The target was a DUF2283 domain-containing protein from an unclassified Methanosphaera, and the sequence used may represent a single domain of it.

Target sequence: METITIKEDNLNDFIIDNFTENSLVEISFNRVFIPGILLNINDDDELILTLRLQGQLLHQTVDINIDEIKSEVVEIRYSDVDEQINLVVI

Its binding site comprised hydrophobic strand residues (I27, I34, P35, L53, V62 and I64) together with D63, loop residues from F29 to F33 and from G55 to Q60, and a helical edge bearing E68, I69, S71 and E72.

The starting design was a 93-residue minibinder: SEATRLIAQILGPFTHEQHDFIIDLYWLLTSSGDQAFIDEYLQILRDFLGEDGEDPAVRKAFLERLVSLYKRFAEKNGIEIDDANFEALLNQQ

Co-folded model of the target and the binder:
């Protein structure tokens, strides 16, 4: 696993350039996190990630607006078949 | 945000599966944009923080309120529910 420290201002471009569909993404805020399978990345205006929830009970699809939450994001864990990345957001 | 701080404060006495439900429900409701459900979710959390979370009956009542909220959301949105799965969740530890 590769750990990368990234400034909040650079988070959107990193996601757009490096995340792929069908990856596992976990977004963390102060020990609260959203694990999900990344189904779609939409950057037409604000950066919106479509995740399918991975809990035991809830498996619905949710849209997460990165621009709305990025000031609170502490860490994003990303995993696909080829690589595993832990982004530490400052 | 107030929501993520409230969630972080309450999770300690709950099981891992209970954590997942509490967190997943928040994100499901916020993704829907239905403010009435979001406001009710937050009020349930605030009410729980005003009670004795070390009391198992208080924790169970809290989870029952959240399950009830999810079931109403699911009914409104045409989501099928399996009651047996929630019964197991409510009775953990």
């Amino acid at each position: 696993m590769e750990t990368i420290t990234i400034k909040e201002d650079n988070l959107n471009d990193f996601i757009i350039d490096n995340f792929t569909e069908n990856s596992l993404v976990e977004i963390s805020f102060n020990r609260v996190f959203i694990p999900g399978i990344l189904l779609n990345i939409n950057d037409d205006d604000e950066l919106i990630l479509t995740l399918r929830l991975q809990g035991q009970l809830l498996h619905q699809t949710v849209d997460i607006n990165i621009d709305e939450i990025k000031s609170e994001v502490v860490e994003i864990r990303y995993s696909d078949v080829d690589e595993q990345i832990n982004l530490v957001v400052i | 945000s107030e929501a993520t701080r409230l969630i972080a404060q309450i999770l300690g006495p709950f099981t891992h599966e209970q954590h997942d439900f509490i967190i997943d429900l928040y994100w499901l409701l916020t993704s829907s944009g239905d403010q009435a459900f979001i406001d009710e979710y937050l009020q349930i959390l605030r009410d729980f923080l005003g009670e004795d979370g070390e009391d198992p009956a208080v924790r169970k009542a809290f989870l029952e309120r959240l399950v009830s909220l999810y079931k109403r959301f699911a009914e409104k949105n045409g989501i099928e529910i399996d009651d047996a799965n929630f019964e197991a969740l409510l009775n953990q530890q």

Binder helix 2 supplied most of the initial interface, with further contacts from the N-terminal region and from helices 4 and 5. Each mutant was made from, and ranked against, the best design at that point, termed the parent. All structures and binding changes were computational predictions, and none was measured.

## Mutant 1: S1D and I23W

In the starting binder, the N-terminal S1 made a backbone hydrogen bond to target E72, and I23 in helix 2 rested against target V32. In a word, predicted binding with S1D and I23W was worse. The mutant could not be placed reliably on the target, so no new contacts could be assigned. An aspartate near the acidic target helix or a bulky indole beside V32 might have been responsible, and the parent was retained.

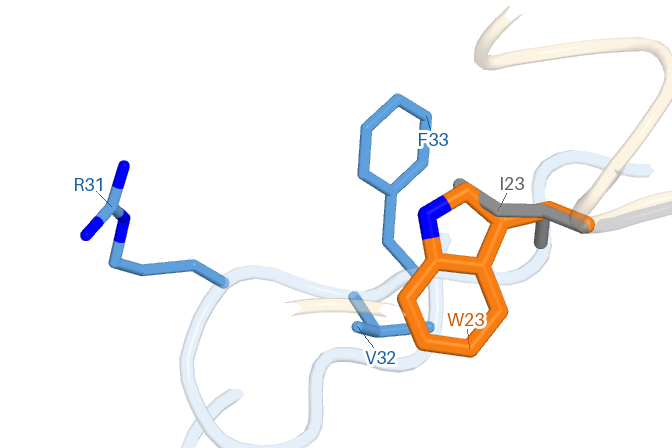
I23W superposed on the parent's pose near target R31, V32 and F33, with the old side chain in gray, the new one in orange and target residues in blue. In every panel, a dashed line is a polar contact in that particular model; a bond that most other predictions lack is treated as absent in the text.

## Mutant 2: D20Q

Binder D20, in helix 2, had no persistent contact with the target. D20Q left the predicted hold far tighter than the parent's. The glutamine only grazed target I34, P35, Q54 and G55, but the binder shifted: its H19 met target V32 and its I23 met target I34, while its I7 left V32. The benefit may therefore have come from this reseating more than from the glutamine's own contacts. This mutant became the parent.

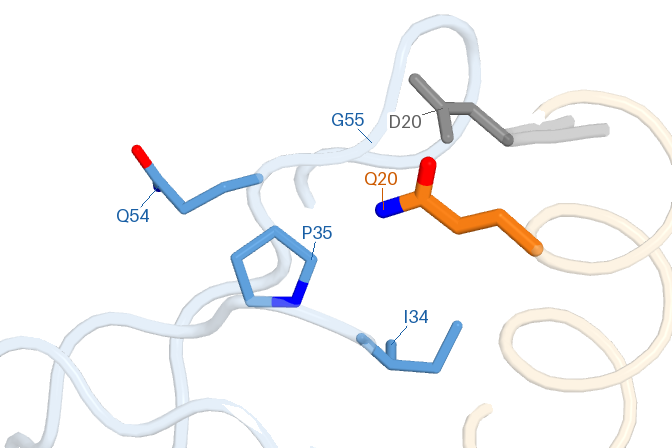
D20Q beside target I34, P35, Q54 and G55.

## Mutant 3: L25H and L28P

Further along binder helix 2, L25 brushed target L58, and L28 lay against target Q60 and V62. With L25H and L28P, the modelled hold loosened greatly, and no dependable binding geometry emerged. Proline lacks the amide hydrogen needed for helical hydrogen bonding and plausibly distorted the main interface helix, although its effect was not separated from the histidine's. Neither substitution was kept.

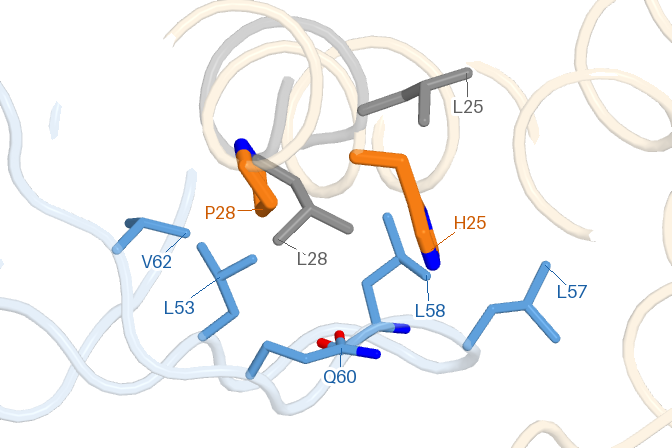
L28P and L25H superposed on the parent's pose, with target L53, L57, L58, Q60 and V62.

## Mutant 4: D24A

Binder D24, in the middle of helix 2, sat against the nonpolar target residues L53 and L58. The predicted effect of D24A was best described as neutral. Alanine made only glancing contact with those leucines and target I34. Elsewhere, binder I10 gained a backbone hydrogen bond to target N30, binder H16 and Q20 met target V32, and binder T4 lost its hydrogen bond to target E72. The carboxylate thus appeared dispensable, with gains perhaps balancing losses, and the parent was unchanged.

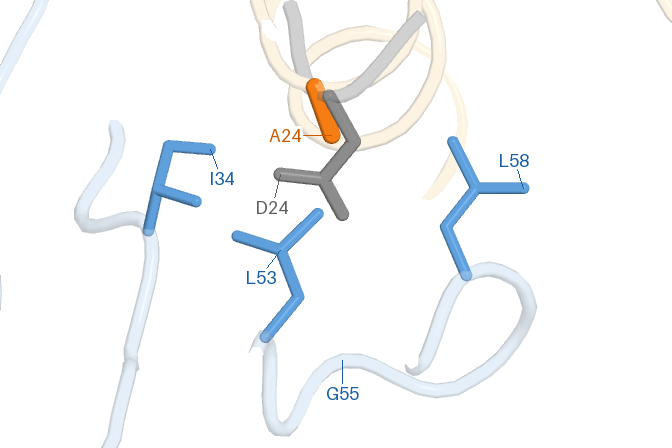
D24A among target I34, L53, G55 and L58.

## Mutant 5: L11R

L11, in binder helix 1, made marginal contact with target N30. L11R left the computed hold about as it was. The arginine formed a hydrogen bond to N30, while binder T4 exchanged its hydrogen bond to target E72 for contact with target I69. A peripheral hydrogen bond competes with water, which may explain the lack of a net gain. The substitution was not adopted.

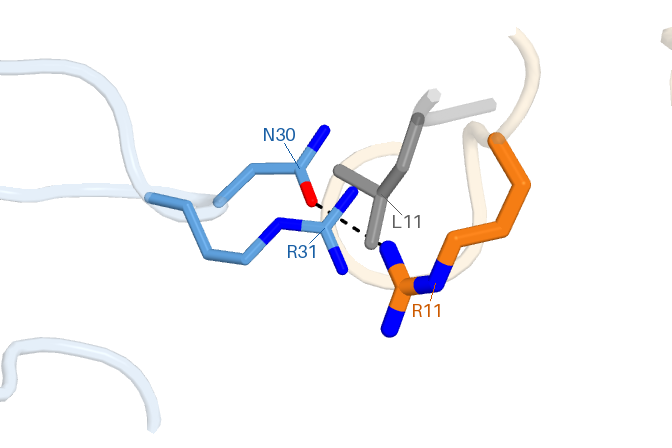
L11R next to target N30 and R31.

## Mutant 6: F21L and L28Y

In binder helix 2, F21 covered target L57 and L58, and L28 contacted target Q60 and V62. With F21L and L28Y, the predicted hold loosened sharply, and the binder's placement became uncertain. Leucine may have covered the target loop less fully, or tyrosine may have been too large for the space beside V62. The two effects could not be distinguished, and the parent was retained.

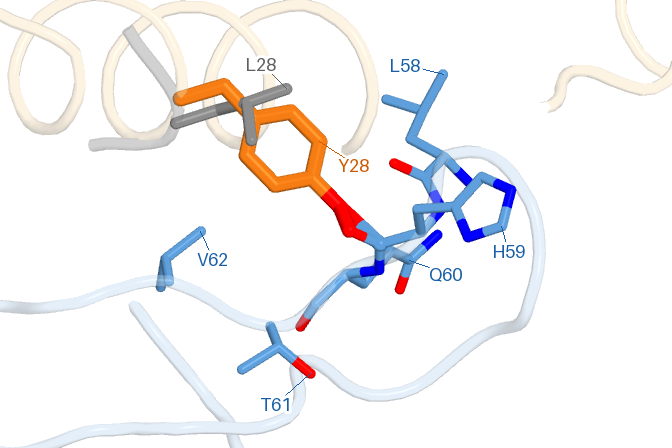
L28Y with target L58, H59, Q60, T61 and V62.

## Mutant 7: Y70Q

From binder helix 4, Y70 leaned on target L58 and formed a hydrogen bond to target Q60. In short, predicted binding with Y70Q was far worse. Glutamine still touched L58 but did not bond to Q60. The rigid ring probably held its hydroxyl at a distance that the shorter, more flexible amide could not match, and it may also have supported the binder's fold. Y70 was kept.

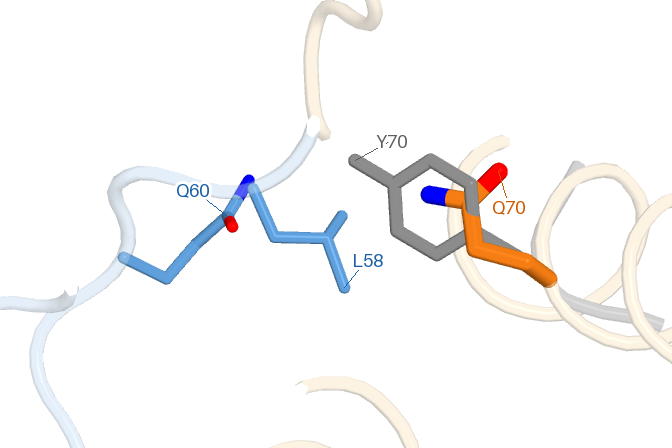
Y70Q facing target L58 and Q60.

## Mutant 8: Q20M

The parent's Q20 lightly touched target I34, P35, Q54 and G55. Q20M left the modelled hold far looser than the parent's. Methionine settled against P35, and binder H19 lost its contact with target V32. Removing the original charge was apparently not sufficient at this position, where side-chain shape may have influenced how helix 2 was seated. Glutamine remained in the parent.

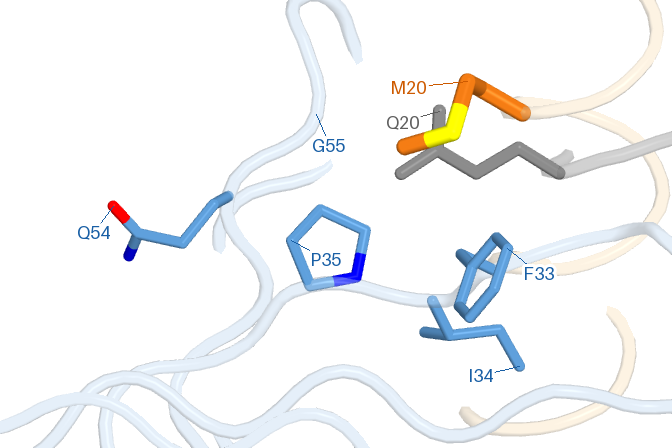
Q20M near target F33, I34, P35, Q54 and G55.

## Mutant 9: T4Y and W27L

T4, in binder helix 1, touched target F29 and E72 and hydrogen-bonded to the latter. W27, in helix 2, occupied a hydrophobic patch formed by target I27, F29, I34, L53 and I64. With T4Y and W27L, the predicted hold was essentially unchanged. Y4 spread across target F29, E68, I69 and E72, whereas L27 reached only I64. A gain at one position may have offset a loss at the other, although this mutant alone could not establish that. The pair was not carried forward.

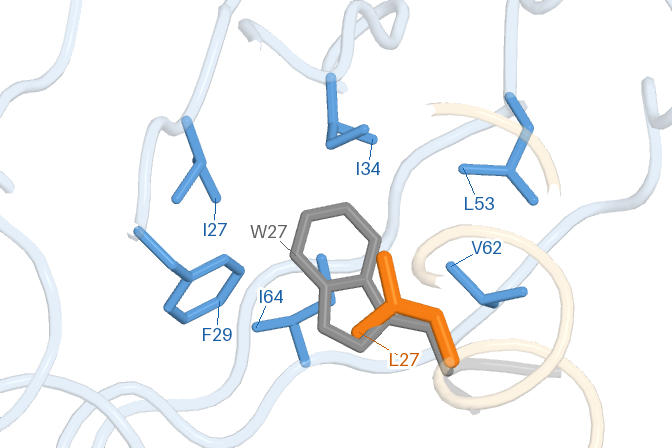
W27L with target I27, F29, I34, L53, V62 and I64.

## Mutant 10: W27Y

Here binder W27 alone was replaced, over the same hydrophobic patch. In a word, the computed result of W27Y was worse. Tyrosine kept target F29, I34 and I64 and added V62, but no longer reached I27 or L53. Binder S1 also met target E68, and binder T4 lost its hydrogen bond to target E72. The smaller, more polar ring probably filled the patch less well, and tryptophan was retained.

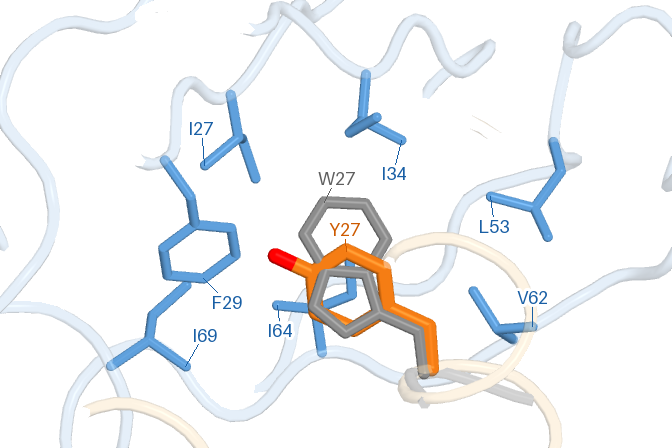
W27Y with target I27, F29, I34, L53, V62, I64 and I69.

## Mutant 11: T4Y

Binder T4, which contacted target F29 and hydrogen-bonded to target E72, was next replaced with W27 left intact. T4Y left the predicted hold tighter than the parent's. Tyrosine gave up the hydrogen bond but lay across target F29, E68, I69 and E72, suggesting that broad coverage of the helical edge was worth more. The comparison also implied that W27L had cancelled this benefit in mutant 9. The T4Y mutant became the parent.

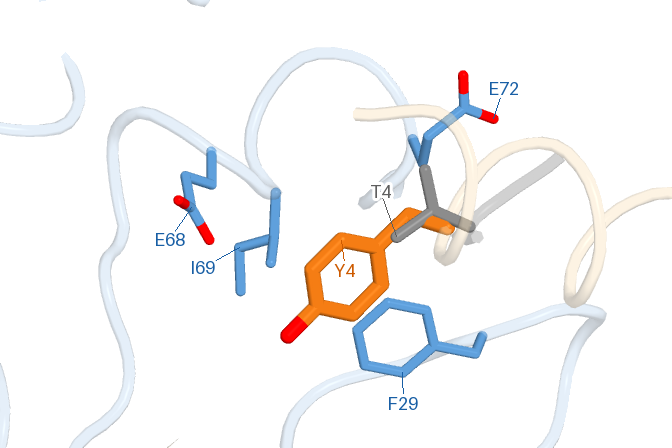
T4Y against target F29, E68, I69 and E72.

## Mutant 12: W27M

In the new parent, W27 contacted target I27, F29, I34, L53, V62 and I64. With W27M, the modelled hold loosened greatly. Methionine retained only F29, I34 and I64, although binder I23 gained contact with target V32. A flexible nonpolar chain seemed unable to replace the broad face of the indole, and the substitution was discarded.

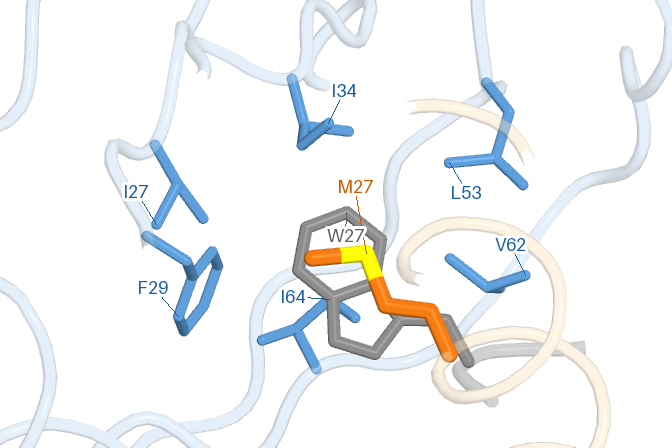
W27M among target I27, F29, I34, L53, V62 and I64.

## Mutant 13: L25I

Binder L25 lay at the margin of the interface, just within reach of target L58. The predicted effect of L25I could be summed up as neutral. Isoleucine skimmed L58 in the same way, and binder Q20 gained closer contact with target P35. A conservative exchange at so lightly engaged a position probably altered little, and the parent stood.

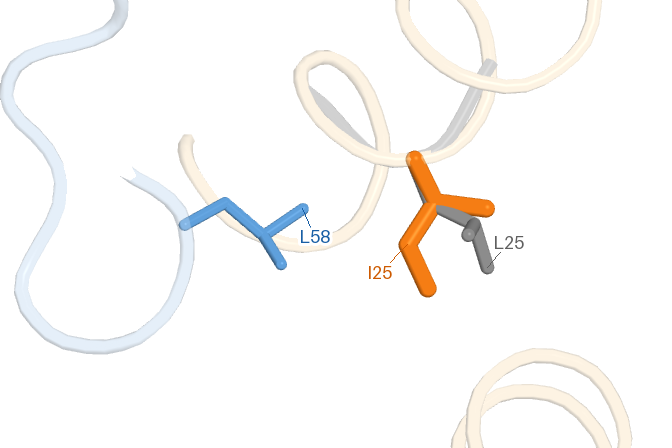
L25I beside target L58.

## Mutant 14: S1Y

The parent's N-terminal S1 made only faint contact with target E68. S1Y left the computed hold far looser, and no reliable arrangement of the complex was obtained. The serine's slight contact did not explain so large a change, although a bulky ring might have crowded the target helix. Serine was kept.

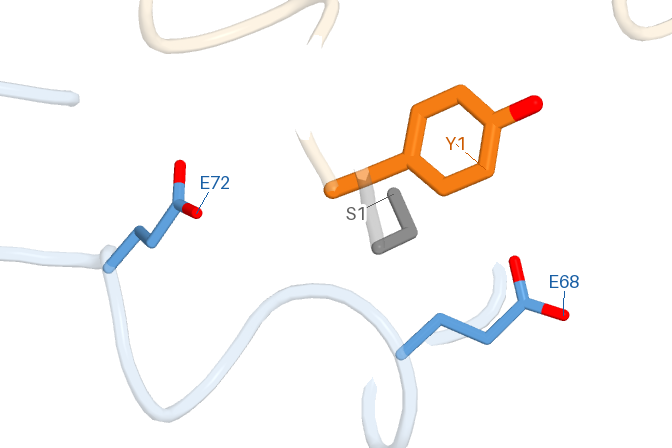
S1Y near target E68 and E72.

## Mutant 15: Q20I and I23V

In the parent's helix 2, Q20 now rested on target I34 and G55, and I23 on target F29 and I34. With Q20I and I23V, the predicted hold tightened. I20 contacted target I34 and P35, and V23 preserved the contacts of the isoleucine it replaced. Binder S1 gained a main-chain hydrogen bond with the backbone of target E68, and the backbones of binder G12 and F14 bonded to target R31. Compact, β-branched side chains may have let the binder settle closer, but neither substitution could be credited alone. Both were carried forward.

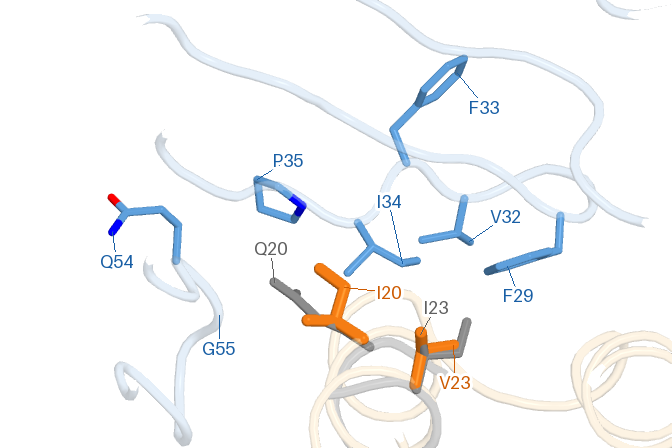
Q20I and I23V with target F29, V32, F33, I34, P35, Q54 and G55.

## Mutant 16: H16Y and W27L

Binder H16, early in helix 2, touched target V32, while W27 still spanned the hydrophobic patch. In brief, predicted binding with H16Y and W27L was far worse. Y16 contacted target F33 instead, and L27 kept only target I34, V62 and I64. Binder V23 gained target V32, but S1 lost its bond to target E68, and Y4 withdrew from target E68 and E72. The earlier substitutions at position 27 made loss of the indole a likely cause, though H16Y may have contributed. The parent was retained.

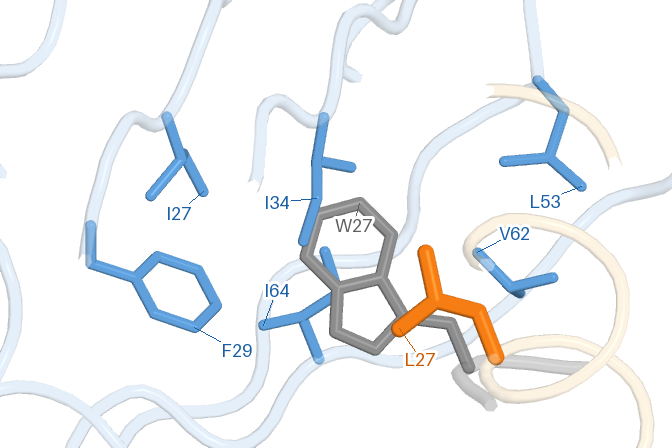
W27L facing target I27, F29, I34, L53, V62 and I64.

## Final design and target preferences

The best design in the series was mutant 15, which differed from the start by T4Y, D20I (by way of glutamine) and I23V. Its predicted binding was far better than that of the starting design, and its interface was modelled with confidence.

Final sequence: SEAYRLIAQILGPFTHEQHIFIVDLYWLLTSSGDQAFIDEYLQILRDFLGEDGEDPAVRKAFLERLVSLYKRFAEKNGIEIDDANFEALLNQQ

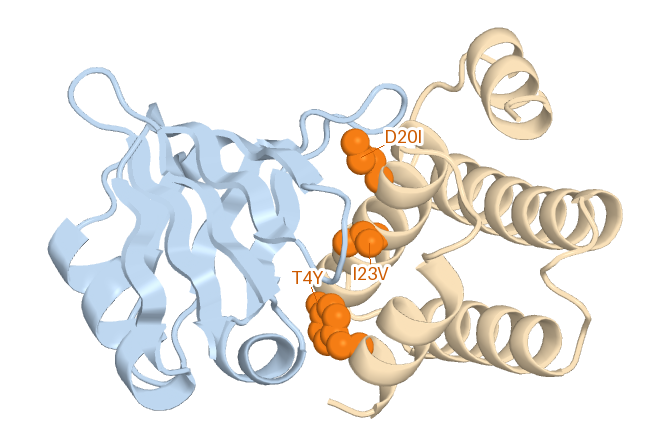
The final complex, with the target in pale blue, the binder in pale orange and side chains that differ from the start as orange spheres.

The predictions favored a binder with an intact helix 2 that placed tryptophan at position 27 over target I27, F29, I34, L53, V62 and I64. They also favored tyrosine at position 4, covering target F29 and the helical edge, and at position 70, reaching target L58 and Q60. At position 20, glutamine ranked far above aspartate and methionine, and isoleucine paired with V23 ranked higher still. The best design also retained F21 on target L57 and L58, L28 on target Q60 and V62, S31 bonded to the backbone of target D63, and helix 5 against target L57, although none of these was tested in isolation.

The predictions disfavored smaller side chains at binder position 27, glutamine at 70 and tyrosine at the N-terminus, as well as the pairs S1D with I23W, L25H with L28P, and F21L with L28Y. The substitutions L11R, D24A and L25I were tolerated without benefit. Overall, the modelled interface appeared to depend most on well-fitted aromatic and branched side chains over the target's nonpolar surface, supported by hydrogen bonds around its rim.